User: An exposed phenylalanine sits amid a strand of my target, a 5'-3' exonuclease alpha-helical arch N-terminal domain-containing protein from Hyphomicrobiales. A 74-residue minibinder is designed to cover it.

Target: MTKLLIDGDMIVHRSCIAVEKDTRFLDRYHILFSSFEDAWFVMQETLADITDIAGTDDVVFVFSAEENWRKTIVDPEYKSNRKESRKPLAYWSVIEEIERQYPTHRLPLLEADDTLGIMQTSAEPGSTCIWTLDKDLKQIPGFQIRDDEVIEITEEEGDRFHLFQILAGDPTDGYHGCPGVGKETANKALADKIKLWPTEHVLKRGPRKGETEIRWEEIPSETPWKTVLSFYRRAGLKPKDALHQARLAKILRAEDYVNGEIKLWEPKK

Starting binder: REFIVQLTDTIALLVVIEPDDDPDLDRLTIYLVQVDDDGNVSVEEIDESLMLRNSRVFLRVPDFDGNIIQVELN

A model of the two together, with the target as the first chain:
Amino acid sequence: MTKLLIDGDMIVHRSCIAVEKDTRFLDRYHILFSSFEDAWFVMQETLADITDIAGTDDVVFVFSAEENWRKTIVDPEYKSNRKESRKPLAYWSVIEEIERQYPTHRLPLLEADDTLGIMQTSAEPGSTCIWTLDKDLKQIPGFQIRDDEVIEITEEEGDRFHLFQILAGDPTDGYHGCPGVGKETANKALADKIKLWPTEHVLKRGPRKGETEIRWEEIPSETPWKTVLSFYRRAGLKPKDALHQARLAKILRAEDYVNGEIKLWEPKK
Amino acid sequence: REFIVQLTDTIALLVVIEPDDDPDLDRLTIYLVQVDDDGNVSVEEIDESLMLRNSRVFLRVPDFDGNIIQVELN
């Protein structure tokens, strides 16, 4: 029987936001209000939809810990430039009720997406399905519900998505990627298996004729990691800079979490 | 039922929650209560009534010092 692993942070936040109402008075004050039962109703509707899509009612809600390993172990500045937003009014009350009625799970220092990744990759293949709206979970192989249908992500697709994120970055998730590299460039470079190689050229025309410039040409890459490193090199950055981004972007799998310890990501040899 | 949420020494909200014709819903009405320097009290409905499922109601409002107050009405 398949177990549905639910991104608890996301289902609660989404449900609570959907029912919040506001009113204004004295031209500059806002009163924000909501009811618990309105939020609970929306959460229950979402739950019914995703259990129907997954074909199971065997669920577990997964929540983030208060502390975050990326900030405490990898980079104290992780998400430090992000605007802080308040939780929806009913947020904690809905979580408390979920904890009363359903199985829930948390791991110390881990975000919900890390815990979801660990749980799915620890289980027998095909025995779990993740529901989330977080695109970062595309790093995690196995079944997920996306766009109201079940999809399957292969290990190779998950590994490639991680490298894509190291190149393209995701400011909303607290890592900037490689300067000057957008989503289209990152996807093409990884799909075409190329790396950038510096070649000296002597300018033959114009006011700078006779000067030497570096042109970055595409050549076949031996590994996907070398693709990533070549773009960082062109940006004037070093392998340690790419590794730093890789570790911030990495969503943990079972192999990254052994005996309660986080094993920081390393490229394959 | 009726709840008073004090915002400042002179400004409060009176929140009235009463049954709607639909048995699953309550009507919520918020009144602004003010006291002027002479001690005169005014009461105004600050928006039209809103519908909520029968439940606990949460509010988030600014306080006197600019902090945010969040309360549960029960």

Model: All structures and binding changes discussed here are computed, with no measurement to confirm them.

User: Tell me if L13P/R53P in the binder compromises binding.

Model: Yes, predicted binding falls sharply. Binder Leu13 touches target Phe25 and Ile31, and binder Arg53 salt-bridges target Asp38; the mutant has no reliable pose. Proline may disrupt the strand at 13.

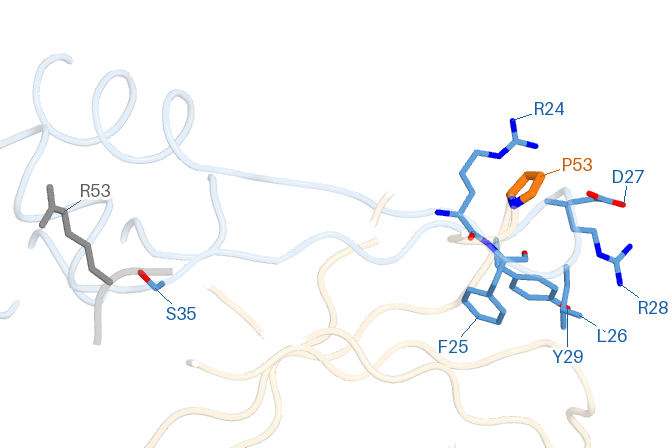
R53P overlaid on the earlier pose near target Phe25 and Tyr29, with the old side chain gray, the new orange and target residues blue. The close-ups each come from a single predicted structure, whose polar contacts are dashed; a bond that most other predictions lack is treated as absent in the text.

User: What would you anticipate from I30L/Q70I?

Model: A predicted improvement, making this the working design. Binder Leu30 keeps target Phe33 and adds Thr23. Position 70 loses a hydrogen bond but stays against target Leu89, plausibly a good partner for isoleucine.

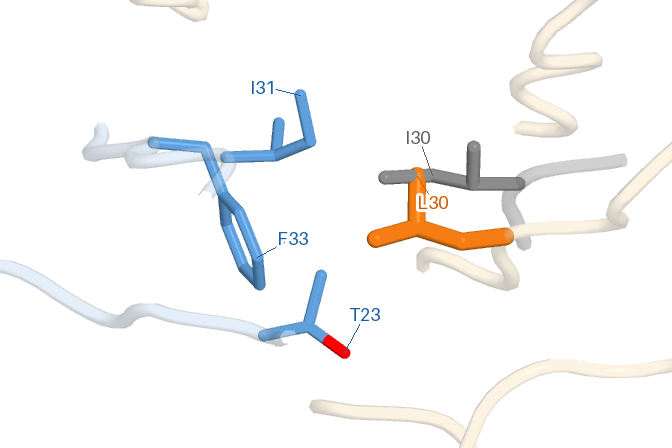
I30L beside target Thr23, Ile31 and Phe33.

User: Does L13K/L32Y make the association less stable?

Model: Yes, much less in the prediction, which finds no convincing pose. Both binder leucines lie against target Phe25, in a hydrophobic patch that may reject charge or extra bulk.

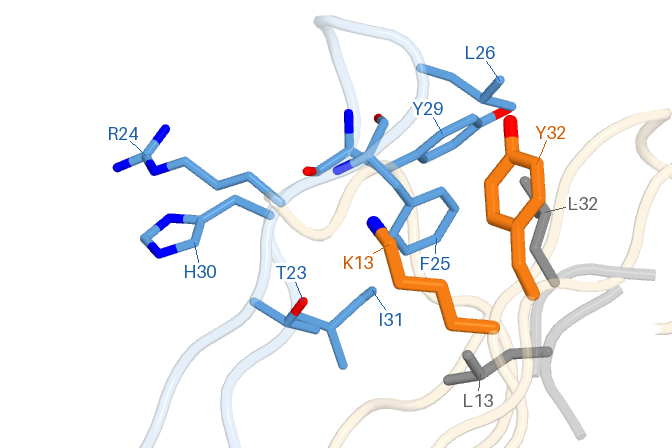
L13K/L32Y overlaid on the earlier pose near target Phe25, Leu26 and Ile31.

User: Would L13K/R53E/I70A tighten or loosen the grip?

Model: Loosen it greatly, the prediction says, with no dependable placement. Lysine again replaces a hydrophobic contact, glutamate could repel target Asp38, and alanine offers target Leu89 less surface.

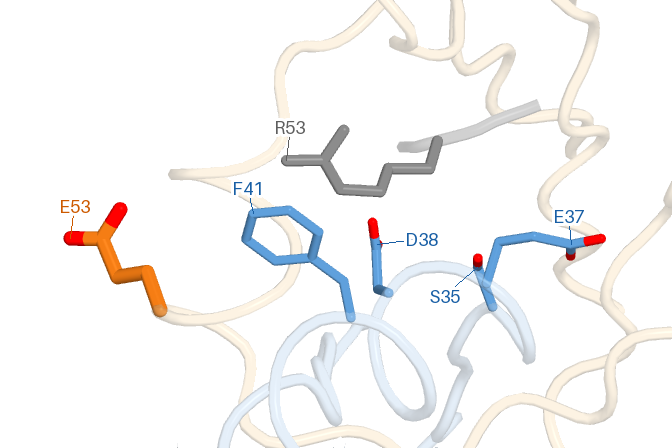
R53E overlaid on the earlier pose near target Glu37, Asp38 and Phe41.

User: Is binding gained or reduced with L28S/V61F?

Model: Predicted binding is greatly reduced. Binder Leu28 only grazes target Phe33, while binder Val61 meets target Ile31, where phenylalanine might not fit. Without a trustworthy mutant pose, that remains conjecture.

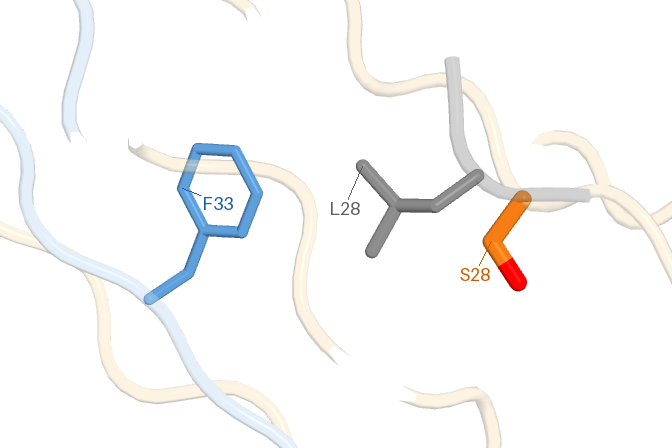
L28S overlaid on the earlier pose near target Phe33.

User: Would S55R/F58I hurt how the binder sticks?

Model: No real effect is predicted, so the working design stays. Binder Arg55 remains against target Glu37. Binder Ile58 loses the ring's contacts with target Phe36 and Ser93 but keeps the backbone bond to Ser34.

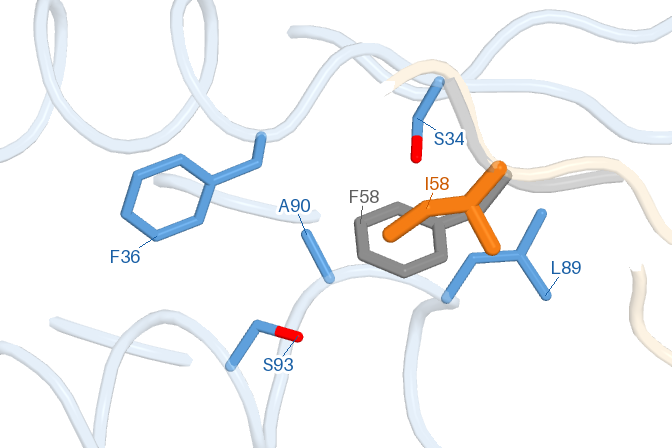
F58I among target Ser34, Phe36 and Leu89.

User: Tell me whether R53I/F58T compromises binding.

Model: Yes, modelled binding weakens. Binder Ile53 cannot salt-bridge target Asp38, and the smaller binder Thr58 gives up target Phe36, Ala90 and Ser93. Either loss could matter.

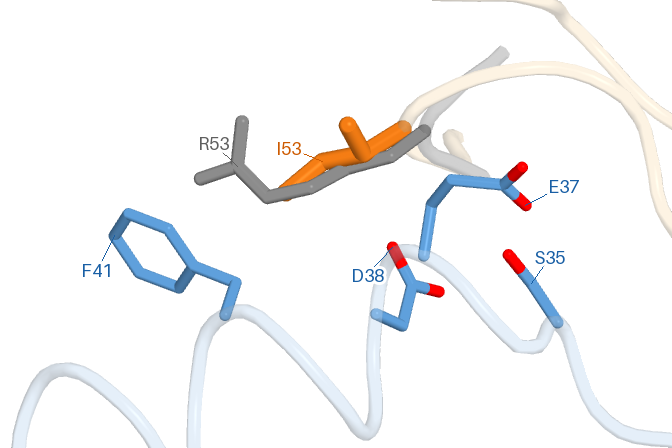
R53I beside target Glu37, Asp38 and Phe41.

User: What outcome would you expect from R53W/L59R?

Model: A steep predicted decline, with no settled pose. Tryptophan forfeits the salt bridge to target Asp38, and arginine puts charge where binder Leu59 covers target Phe33, probably a poor match.

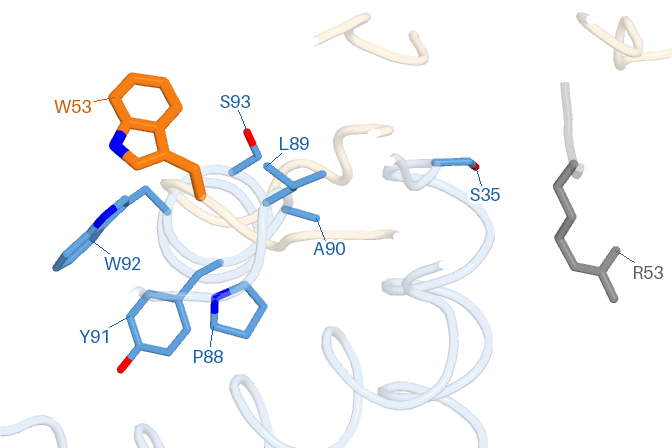
R53W overlaid on the earlier pose near target Ser35, Leu89 and Trp92.

User: Does P62E/F64T destabilize the association?

Model: No, it is predicted to become more stable, and this becomes the working design. Binder Pro62 rests on target Tyr29, and binder Phe64 has no steady partner. Their replacements form backbone hydrogen bonds with target His30 and Arg28, respectively. Proline lacks an amide hydrogen, so removing it may let the strand pairing extend.

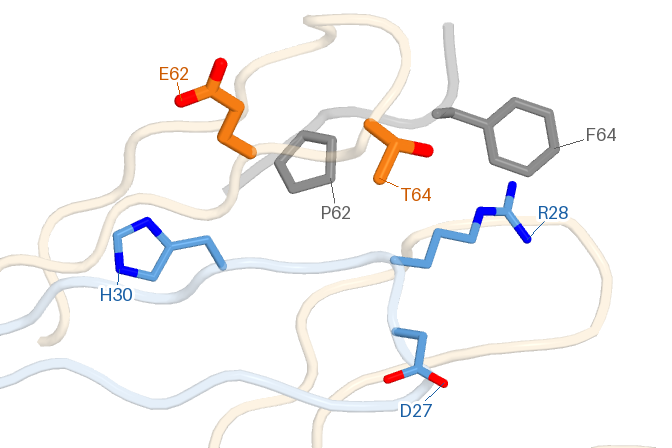
P62E/F64T near target Arg28 and His30, with the old binder overlaid on the new pose.

User: Would R60V/D63N tighten or loosen the hold?

Model: It is expected to loosen greatly. Binder Val60 keeps its backbone bond but loses arginine's packing against target Leu32 and Arg86. Binder Asn63 still touches target Tyr29, without aspartate's charge. Lost reach or charge could be responsible.

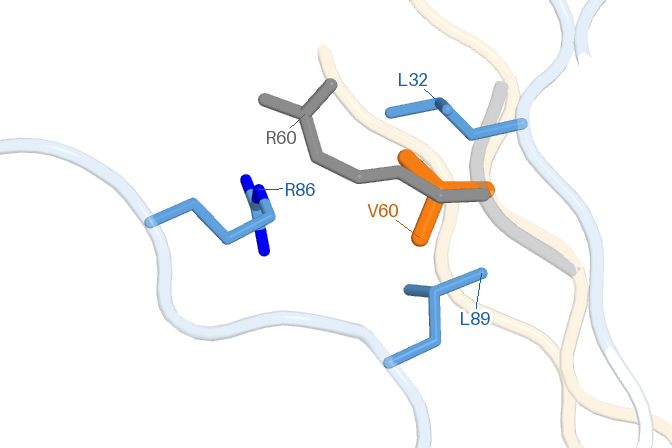
R60V beside target Leu32, Arg86 and Leu89.

User: Is binding gained or reduced with L7F/I46L?

Model: Sharply reduced, as modelled. Both positions still touch target Phe25, and position 7 keeps target Tyr29. Binder Leu28 slips off target Phe33, but the contacts hardly explain such a drop.

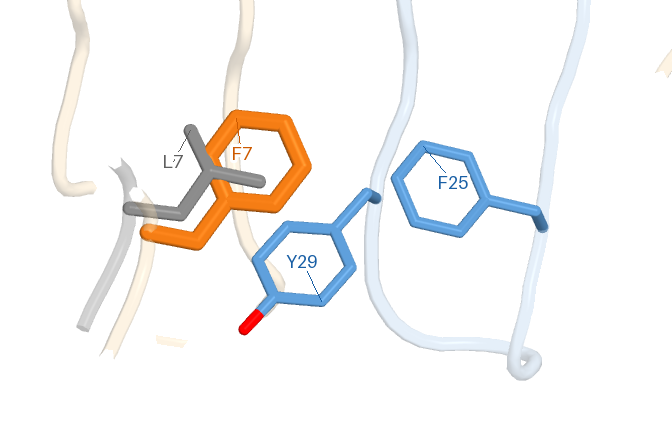
L7F against target Phe25 and Tyr29.

User: Would L52N/E62N hurt binding?

Model: No, predicted binding holds level, and neither substitution is kept. Position 52 trades packing against target Ser35 for hydrogen bonds to Asp38. Binder Asn62 preserves the backbone bond to target His30, suggesting glutamate's charge is dispensable.

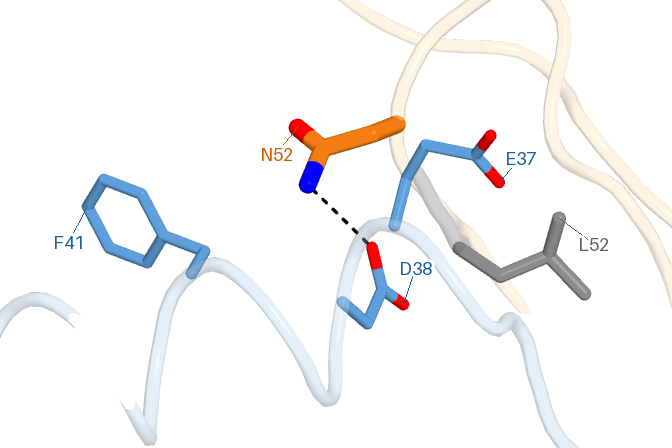
L52N near target Asp38, with the old binder overlaid on the new pose.

User: Tell me if L30I/D47A/F58T compromises binding.

Model: It doesn't; predicted binding strengthens, giving a new working design. Restored binder Ile30 sits against target Ile31 and Phe33, which leucine only brushes. Binder Ala47 swaps a hydrogen bond to target Thr23 for packing against Thr23 and Phe33. Binder Thr58 sheds contacts, as in the weaker R53I/F58T, so better coverage of target Phe33 may explain the gain, though no substitution is isolated.

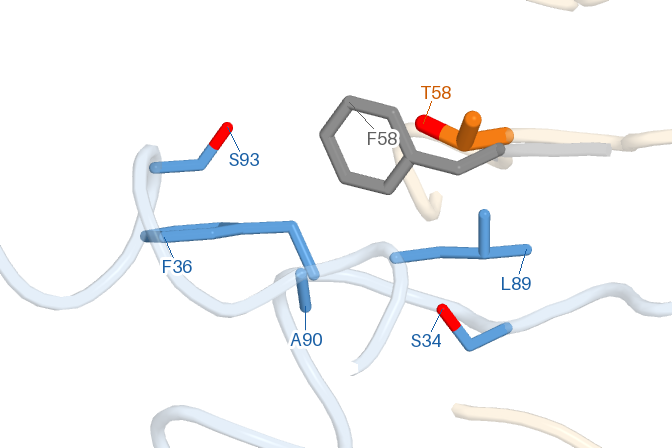
F58T among target Ser34, Phe36 and Leu89.

User: What would you anticipate with R56K/V57H/D63Q?

Model: A large computed decline. Binder Arg56 and Asp63 salt-bridge target Glu37 and Arg28, respectively. Both bridges vanish, along with backbone pairing to target Phe36, probably outweighing the contact binder His57 gains with target Ser35.

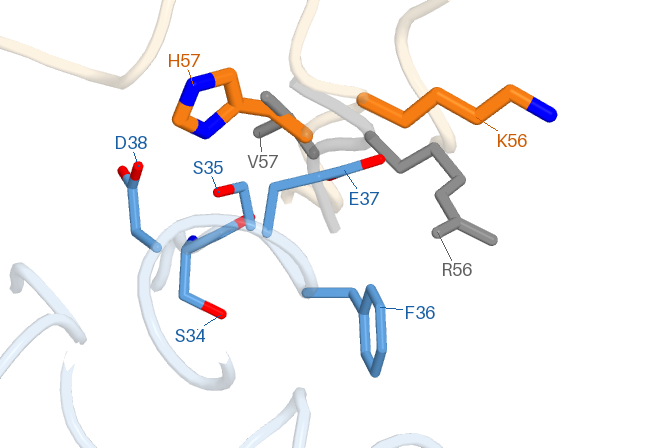
R56K/V57H beside target Ser35, Phe36 and Glu37.

User: Does I46V/S55R make the complex less stable?

Model: No, predicted stability is about the same, and the working design stands. Binder Val46 keeps isoleucine's contacts with target Thr23 and Phe25, while position 55 exchanges a hydrogen bond to target Ser35 for one to Glu37.

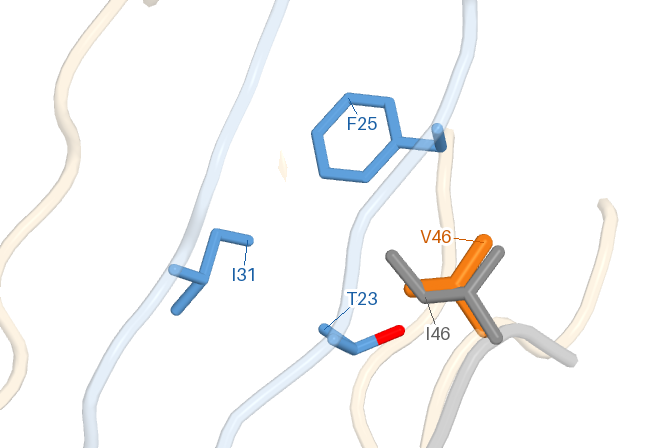
I46V beside target Thr23 and Phe25.

User: Would L52F/R56P tighten or loosen the grip?

Model: Neither, by prediction, so it is not carried forward. Binder Phe52 meets target Glu37, Asp38 and Phe41 as leucine does. Binder Pro56 loses the salt bridge but keeps backbone pairing with target Phe36, which may matter more.

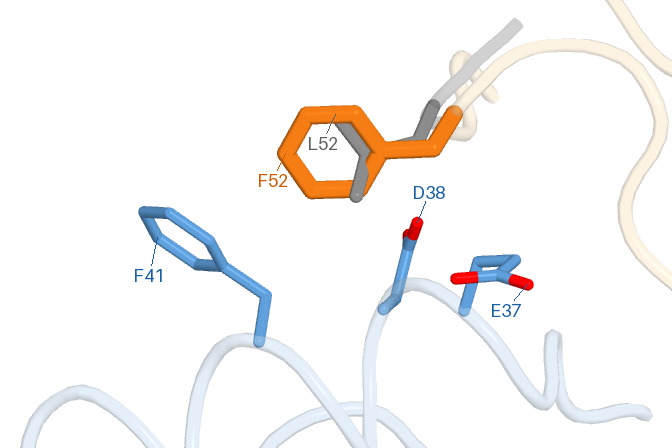
L52F against target Glu37, Asp38 and Phe41.

User: Is binding gained or reduced with I30Y/T58Y?

Model: Computed binding is heavily reduced. Binder Tyr58 reaches target Phe36, Ala90 and Ser93, but binder Tyr30 loses target Ile31. The pose shifts, and binder Leu7 leaves target Phe25 and Tyr29, possibly because the added rings crowd the interface.

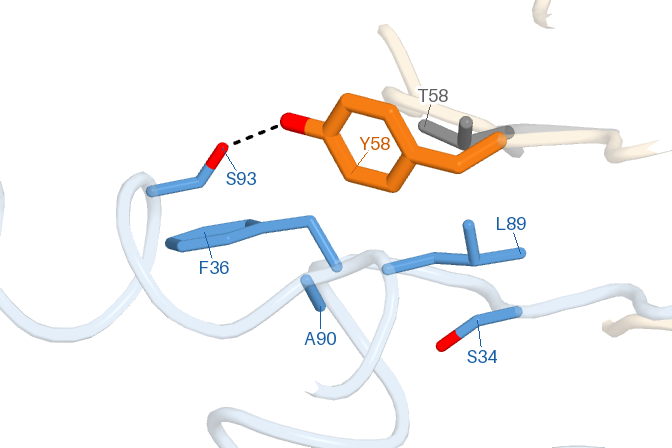
T58Y among target Phe36, Leu89 and Ser93.

User: Which design ranks highest, and what does this target want?

Model: The one carrying D47A/F58T/P62E/F64T/Q70I, predicted to bind far better than the start.

Its sequence: REFIVQLTDTIALLVVIEPDDDPDLDRLTIYLVQVDDDGNVSVEEIAESLMLRNSRVTLRVEDTDGNIIIVELN

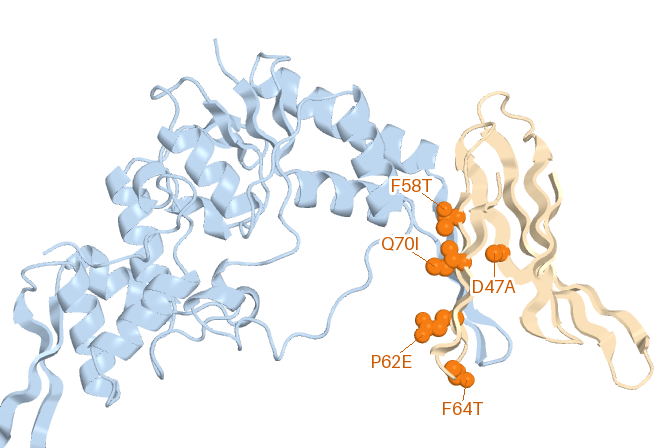
The final complex, with the target pale blue, the binder pale orange and side chains differing from the start as orange spheres.

The predictions favor extended backbone pairing, from binder positions 56, 58, 60, 62 and 64 to target Phe36, Ser34, Leu32, His30 and Arg28, respectively. They also favor modest aliphatic side chains over target Phe25, Ile31 and Phe33, supplied by binder Leu7, Leu13, Ile30, Leu32, Ile46, Ala47, Leu59 and Val61. The binder's long Arg60 and acidic Asp63 appear worth keeping, while its positions 52 and 55 tolerate variety.

Because substitutions come in groups, individual effects remain inferences. Still, the predictions favor avoiding proline at binder positions 13 and 62, and keeping charges and bulky rings off the aliphatic face that covers the target's hydrophobic strands.